Side-chain replacements in a nanobody against an Acetobacter cell surface protein

The target is a cell surface protein from Acetobacter, or possibly one domain of it: MEGRMIPSSFLASRLGFSQVPLEEPAMAIPHALFVFLIESYLRSQPFHEEAYLRSNPDVAEALRAGHIPSAKEHYVTQGYWEERDGACPPFCEDWYLSQNPDVAVAVMQGECPSGAAHYTLYGRREGRCPCPELAPLYAAWQAVSAPAPQRAN

The starting binder is a nanobody of 120 residues: EVQLVESGGGVVQPGGSLRLSCAASGFTFSDSEMYWYRQAAGIERELIASINSKGNTMYVDSVKGRFTISRDNSENTMYLQMNSLRAEDTGLYYCAAPIEEVPGYYRSYWGQGTLVTVSS

This is the structural model for those sequences.
């Protein structure tokens, strides 16, 4: 089966270049292109439909009523951007606390109810990894991005 | 089968109060942490309050001092007391609980929500 790719020269022309500037530390891209690339990535990933629907009963109802084409399409176009649960591996409480001693201290002192609550409120946007299965992926993304400010509680 | 059912939503004037309830079944409520989320139109769901089995709580800054989460383990029910309500508090309010699928690994289960409208 042949690959489905566009030429890099076509991409470059849509960005206003004669060729993609591979040496630039940053570049501007249209918002629609960014969203398209992220959605293409998400569509290529495994999707746990049953877990997603259990965690999102409003989506399950919309699917049954025929208002959306599939749970995966809802996740890709809306649920991902809304940070909906159920599509990712489960959260691992003990591992999260072992990797985040600042959070573990806050939980022990009663300042934070759990690692899961911390992850949902702060850790997710801070780039803290929710389970060991995702650690290589988080490391790869952190290697290409600036670190976020962090808080324990 | 896990079930979470919210109730107590309604229409209220700014500065008013409402008390939401979340009735839970299908899991050991007394051992579980419980969450309240809200979702305004066109915005992602946000965690606004949590309470663990020991009664320790956390609140998002925008509701601290105005909202109080509590639980009654004998009734398998969680509550959200909302005081000094503002127009920006309008939205669909959900309860959720992290349920252990395998040892040490949790996923959140959600209710269908109860609508709160703060309008003059």
């Amino acid at each position: 089966m042949e690959g489905r790719m566009i030429p890099s020269s076509f991409l470059a022309s849509r960005l206003g270049f004669s060729q993609v500037p591979l040496e630039e530390p940053a570049m501007a891209i249209p918002h629609a292109l960014f969203v398209f690339l992220i959605e293409s990535y998400l569509r290529s990933q495994p999707f746990h439909e049953e877990a997603y629907l259990r965690s999102n009963p409003d989506v399950a109802e919309a699917l049954r009523a025929g208002h959306i084409p599939s749970a995966k399409e809802h996740y890709v176009t809306q649920g991902y951007w809304e940070e909906r649960d159920g599509a990712c591996p489960p959260f691992c409480e003990d591992w999260y606390l072992s990797q985040n001693p600042d959070v573990a201290v806050a939980v022990m002192q009663g300042e934070c109810p759990s690692g899961a609550a911390h992850y949902t409120l702060y850790g997710r946007r801070e780039g803290r990894c929710p389970c060991p299965e995702l650690a290589p992926l988080y490391a790869a993304w952190q290697a290409v991005s600036a670190p976020a400010p962090q808080r324990a509680n | 089968e896990v079930q979470l059912v919210e109730s107590g939503g309604g229409v209220v004037q700014p500065g008013g109060s409402l008390r939401l309830s979340c009735a839970a079944s299908g899991f050991t409520f007394s051992d579980s942490e419980m969450y309240w989320y809200r979702q305004a139109a066109g915005i992602e769901r946000e965690l606004i309050a949590s309470i663990n089995s020991k009664g320790n709580t956390m609140y998002v800054d925008s509701v601290k001092g105005r909202f109080t989460i509590s639980r009654d383990n004998s009734e398998n029910t969680m509550y959200l007391q909302m005081n000094s309500l503002r127009a920006e508090d309008t939205g669909l309010y959900y309860c959720a609980a992290p349920i252990e699928e395998v040892p040490g690994y949790y996923r959140s289960y959600w209710g269908q929500g109860t609508l709160v409208t703060v309008s003059s």

In the starting complex, the binder's third complementarity-determining region (CDR3) lies against target residues A51 to S55, G86 to E93, and E133. CDR1 and CDR2 meet target C112 to S114, while the framework reaches target P57, D58, T120 and L121, among others. Numbering runs sequentially along each chain and follows no antibody scheme.

Nothing here is measured: all structures and effects on binding are a model's predictions. Each design is made from, and compared with, the best one so far, called the incumbent.

The first replacement, Y105N in CDR3, is predicted to compromise affinity for the target severely. Binder Y105 rests against target P90, C92 and E133 and hydrogen bonds to E133. With asparagine, the binder cannot be placed reliably, so its new contacts are unknown. A short amide probably cannot cover the surface that the ring covers.

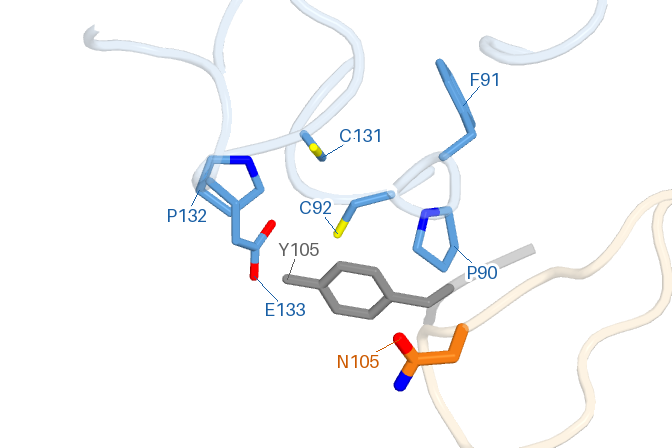
Y105N is laid onto the incumbent's pose near target P90, C92 and E133, with the old side chain gray, the new one orange and target residues blue. Here and below, any dashes link polar atoms that lie close in one sampled model; the text goes by what most predictions agree on, which may be fewer bonds.

The Y105L variant's affinity is estimated to be far lower than that of the incumbent. Again there is no trustworthy bound arrangement. Leucine is hydrophobic but has neither a flat ring to set against target P90 nor a hydroxyl for target E133, which suggests that nonpolar character alone is not enough. The binder keeps Y105.

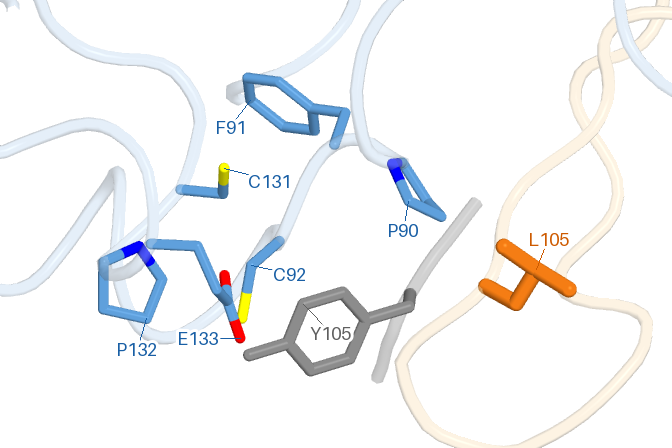
Y105L is laid onto the incumbent's pose near target P90, C92 and E133.

Next comes N56R in CDR2, and the result is modelled as a looser binder than the incumbent. Binder N56 only grazes target G110 and P113, and the arginine design has no dependable pose. A long, charged side chain may be awkward at this rim, but such faint contacts do not explain the loss. Asparagine stays.

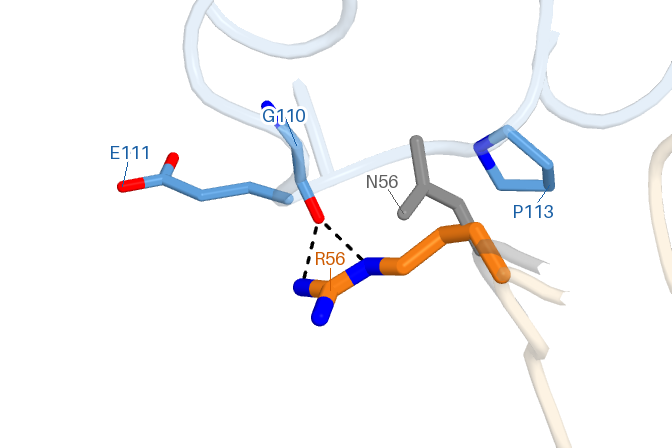
N56R is shown beside target G110, E111 and P113.

Once S50V is made in CDR2, the binder is expected to grip the target more tightly than the incumbent does. Serine scarcely reaches target P113 and A117, whereas valine packs against both. Its branched hydrocarbon side chain plausibly suits these nonpolar neighbours better than a small hydroxyl group does. Although binder V60 loses its contact with target L121, S50V is carried forward.

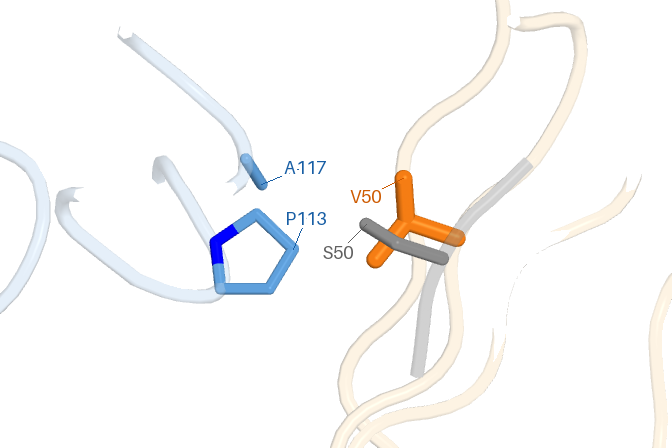
S50V is shown beside target P113 and A117.

For R107K in CDR3, the computed effect on binding is unfavorable. Binder R107 lies against target A51 and P90 and hydrogen bonds to the backbone of target G86 and C88. Lysine loses these interactions while keeping a positive charge near target R54. Neighbouring CDR3 contacts also lapse, though binder D61 gains a salt bridge to target R151. Charge alone seems insufficient: arginine's broad guanidinium group can span backbone oxygens in a way that lysine's amine cannot easily copy. R107 is retained.

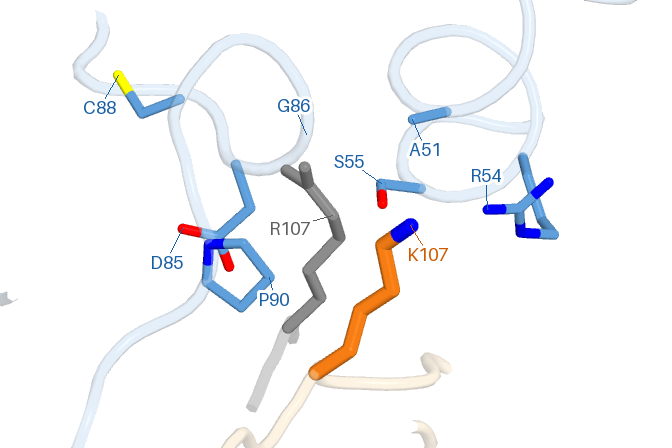
R107K is shown among target A51, R54, G86, C88 and P90.

Together, E33L in CDR1 and R107W in CDR3 sharply reduce predicted affinity. Leucine cannot make the hydrogen bond from binder E33 to target S114, and tryptophan is unlikely to reproduce arginine's bonds to the target backbone. No reliable pose emerges, and the loss cannot be divided between the replacements. Neither is kept.

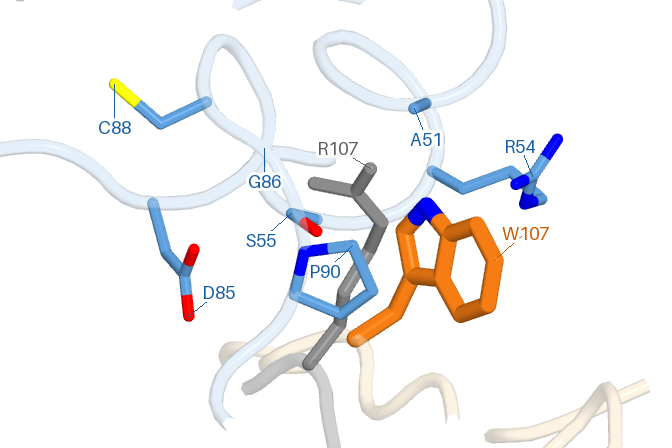
R107W is laid onto the incumbent's pose among target A51, G86, C88 and P90.

With Y106F and Y109R, both in CDR3, affinity is estimated to be higher than that of the incumbent. Binder F106 keeps the backbone-to-backbone hydrogen bond with target F91 but gives up tyrosine's packing against target E93. Binder R109 lies against target R54, as the tyrosine does in the incumbent, and now brings like charges together. These contacts do not account for the gain, and neither replacement can be credited alone. Both join V50 in the new incumbent.

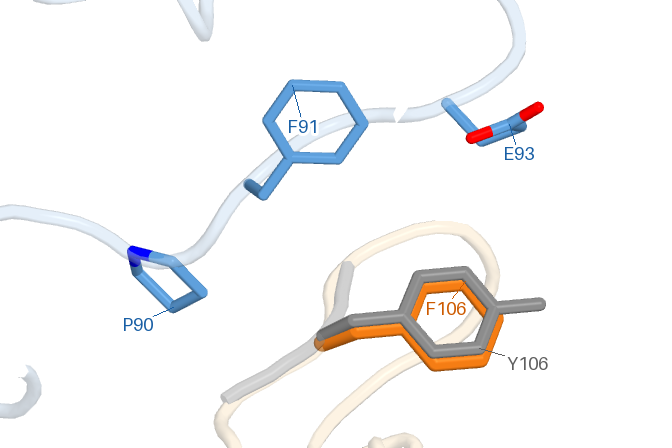
Y106F is shown beside target P90, F91 and E93.

The next design tests R107L, and it is predicted to bind more loosely than the incumbent. Leucine still packs against target A51 and G86 and also meets D85, but it loses target P90 and the hydrogen bonds to the G86 and C88 backbone. Hydrocarbon packing apparently cannot stand in for arginine's polar tip, and the incumbent stands.

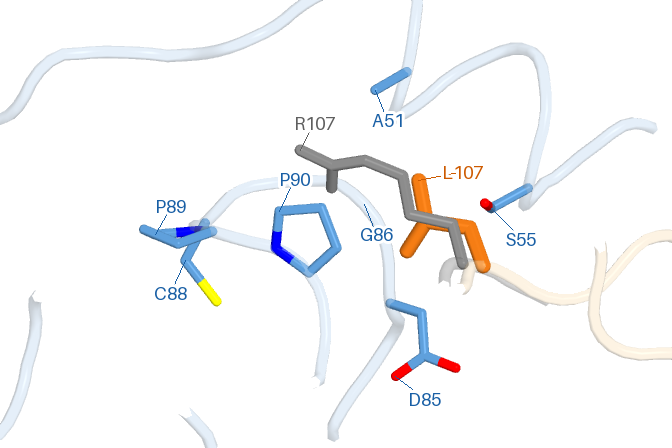
R107L is shown among target A51, D85, G86, C88 and P90.

Once Y105L and F106R are made, the modelled grip on the target is far looser than the incumbent's. Binder L105 holds on to target P90 but loses C92 and E133. Binder R106 merely brushes target P90, F91 and A116, without the backbone bond to F91. New contacts from binder N56, M58 and D61 do not compensate. Since Y105L alone is very costly in the starting design, F106R's share is uncertain. Both are set aside.

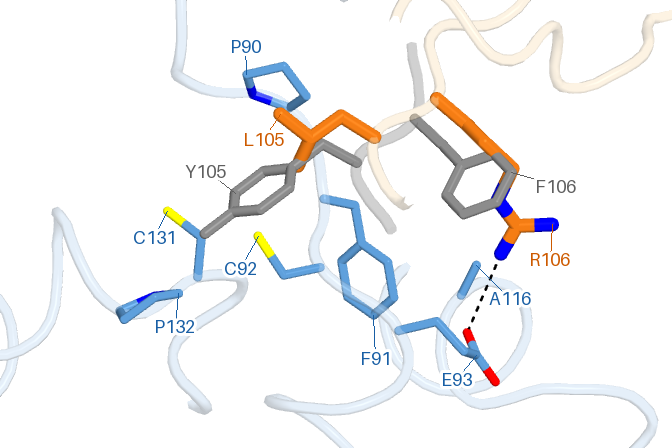
Y105L and F106R are shown near target P90, F91, C92, E93 and A116.

The predicted effect of P98M, near the start of CDR3, is favorable. Proline has no consistent contact with the target, while methionine's longer, flexible side chain reaches target A116. Elsewhere, binder F106 now packs against target E93, and binder S108 gains packing and a backbone hydrogen bond with target D85. Binder R107 and W110 lose their packing against target G86 and S55, respectively. The gain may come from the new nonpolar contact, from freeing the loop of proline's constraint, or from both. M98 is carried forward.

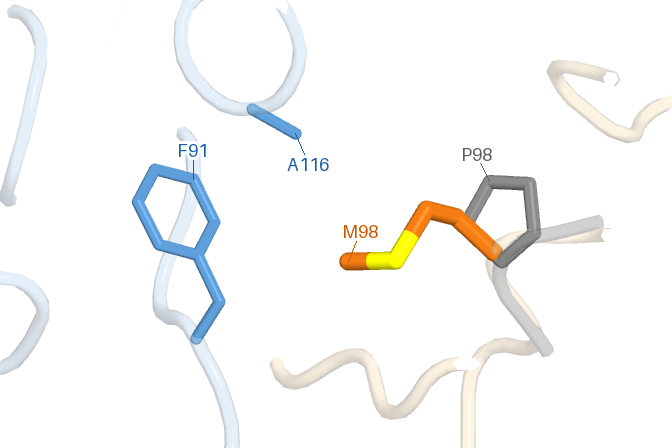
P98M is shown beside target F91 and A116.

The F106W replacement leaves predicted affinity essentially unchanged. Like phenylalanine, tryptophan keeps the backbone bond with target F91 and lies against target E93. Binder R107 regains packing against target G86, while binder R109 loses a hydrogen bond to the backbone of target R54. The larger ring appears to add nothing useful, so F106 stays.

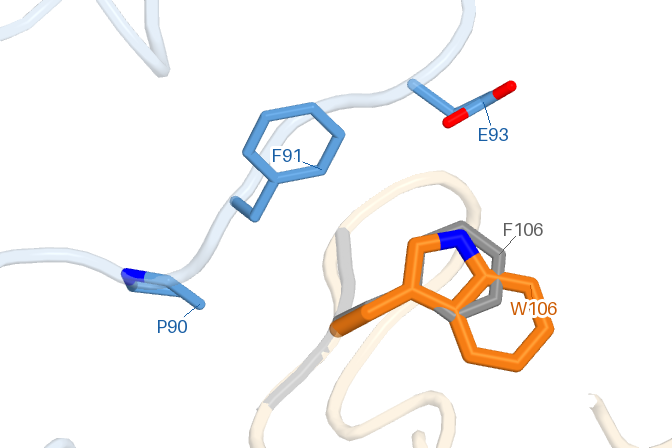
F106W is shown beside target P90, F91 and E93.

The F106Q variant's affinity is estimated to be close to that of the incumbent. Glutamine loses the packing against target E93, and binder G104 loses its backbone bond to that same residue, but the bond from position 106 to target F91 survives. This suggests that the main chain matters more here than an aromatic ring does. The incumbent is unchanged.

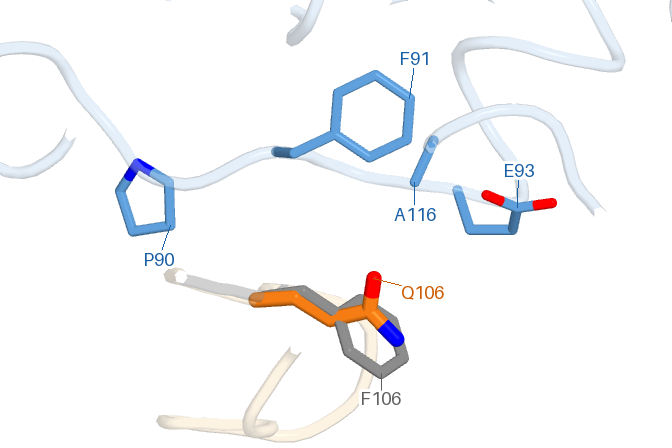
F106Q is shown beside target P90, F91, E93 and A116.

R107F is evaluated next, and it gives a much looser predicted binder than the incumbent. Phenylalanine touches target P90 but loses A51 and cannot hydrogen bond to the backbone of G86 or C88. Binder G104, S108 and R109 also lose hydrogen bonds, to target E93, D85 and R54 respectively. A rigid ring here may unsettle the surrounding loop, and it is not kept.

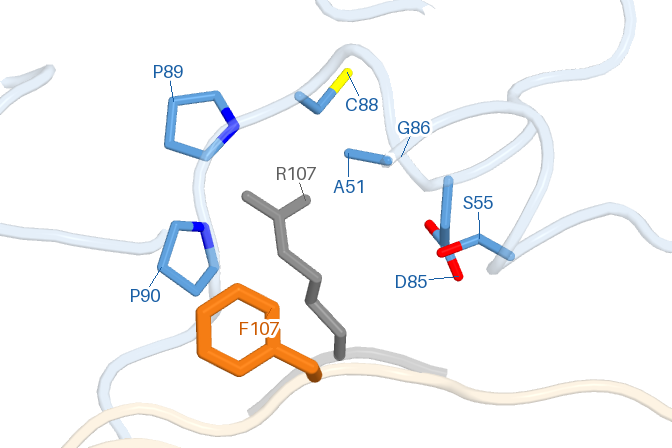
R107F is shown among target A51, D85, G86, C88 and P90.

With R107Y in place, the binder is expected to hold the target more loosely than the incumbent does. Tyrosine likewise keeps only target P90 from arginine's partners, and its hydroxyl does not restore the backbone bonds. Binder G104 and S108 again lose hydrogen bonds. The penalty is milder than with phenylalanine, perhaps because binder R109 keeps its bond and binder W110 gains packing against target S55. Arginine remains.

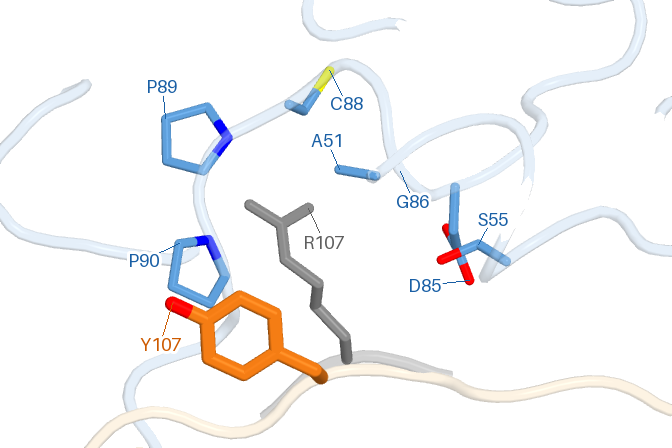
R107Y is shown among target A51, S55, G86, C88 and P90.

For Y35N in CDR1, the computed effect on binding is roughly neutral. Tyrosine only skims target S114, A116, A117 and T120, and asparagine makes no lasting contact. The same replacement is very costly at binder position 105, so the worth of a tyrosine seems to depend on how closely it engages the target. The incumbent keeps Y35.

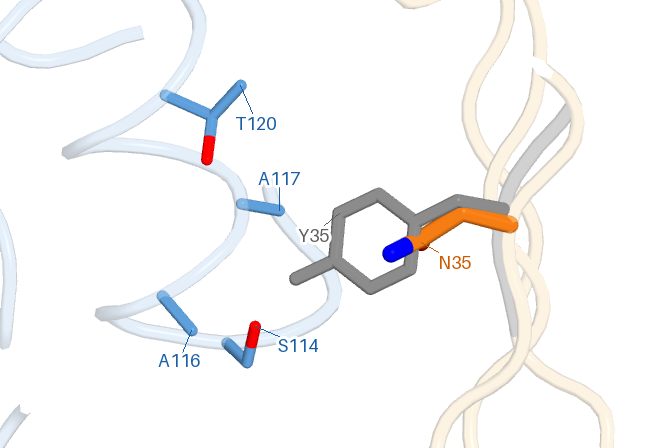
Y35N is shown near target S114, A116, A117 and T120.

The R109D replacement leaves predicted affinity about where it is. Aspartate still packs against target R54 and turns a like-charge pairing into a salt bridge, but loses the hydrogen bond to that residue's backbone. Binder E44 and R45 gain contacts, while binder S108 loses packing and a backbone bond with target D85. These changes may cancel, or water may screen the charges enough that their sign matters little. R109 stays.

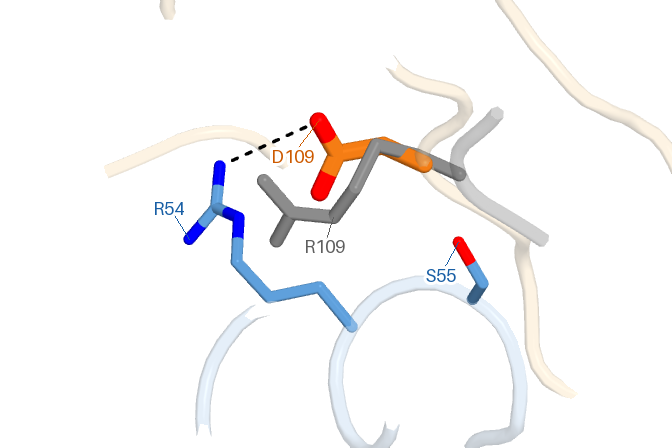
R109D is shown beside target R54 and S55.

The best design overall carries S50V, P98M, Y106F and Y109R. It is predicted to bind far better than the starting nanobody, and its interface is modelled with confidence.

Its sequence is: EVQLVESGGGVVQPGGSLRLSCAASGFTFSDSEMYWYRQAAGIERELIAVINSKGNTMYVDSVKGRFTISRDNSENTMYLQMNSLRAEDTGLYYCAAMIEEVPGYFRSRWGQGTLVTVSS

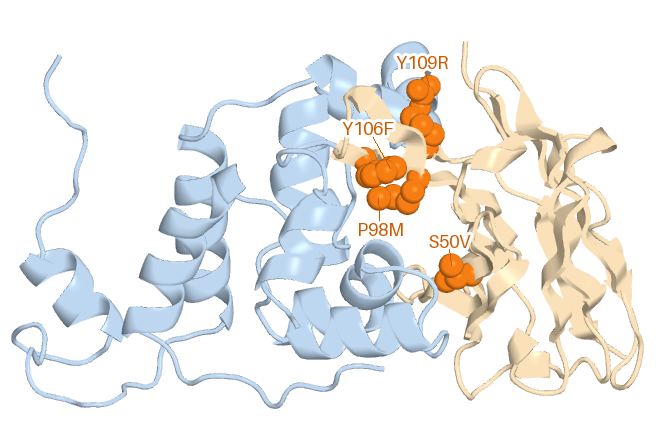
The whole final complex is shown with the target pale blue, the binder pale orange and the side chains that differ from the start as orange spheres.

The predictions favor a binder anchored by CDR3, with tyrosine at 105 to cover target P90 and C92 and hydrogen bond to E133, and arginine at 107 to bond with the backbone of target G86 and C88. They also favor nonpolar side chains that reach the target's P113, A116 and A117 patch, namely valine at binder position 50 and methionine at 98. Binder E33, L47, N52, M58 and W110 add contacts around these, though none is tested alone.

There is more latitude at binder position 106, where phenylalanine, tryptophan and glutamine fare alike and all keep the backbone bond to target F91. Position 109 accepts arginine or aspartate, and position 35 can do without its ring. The predictions argue against asparagine or leucine at binder position 105, arginine at 56, and lysine, leucine or an aromatic ring at 107, where neither positive charge nor bulk appears to replace arginine's hydrogen bonds.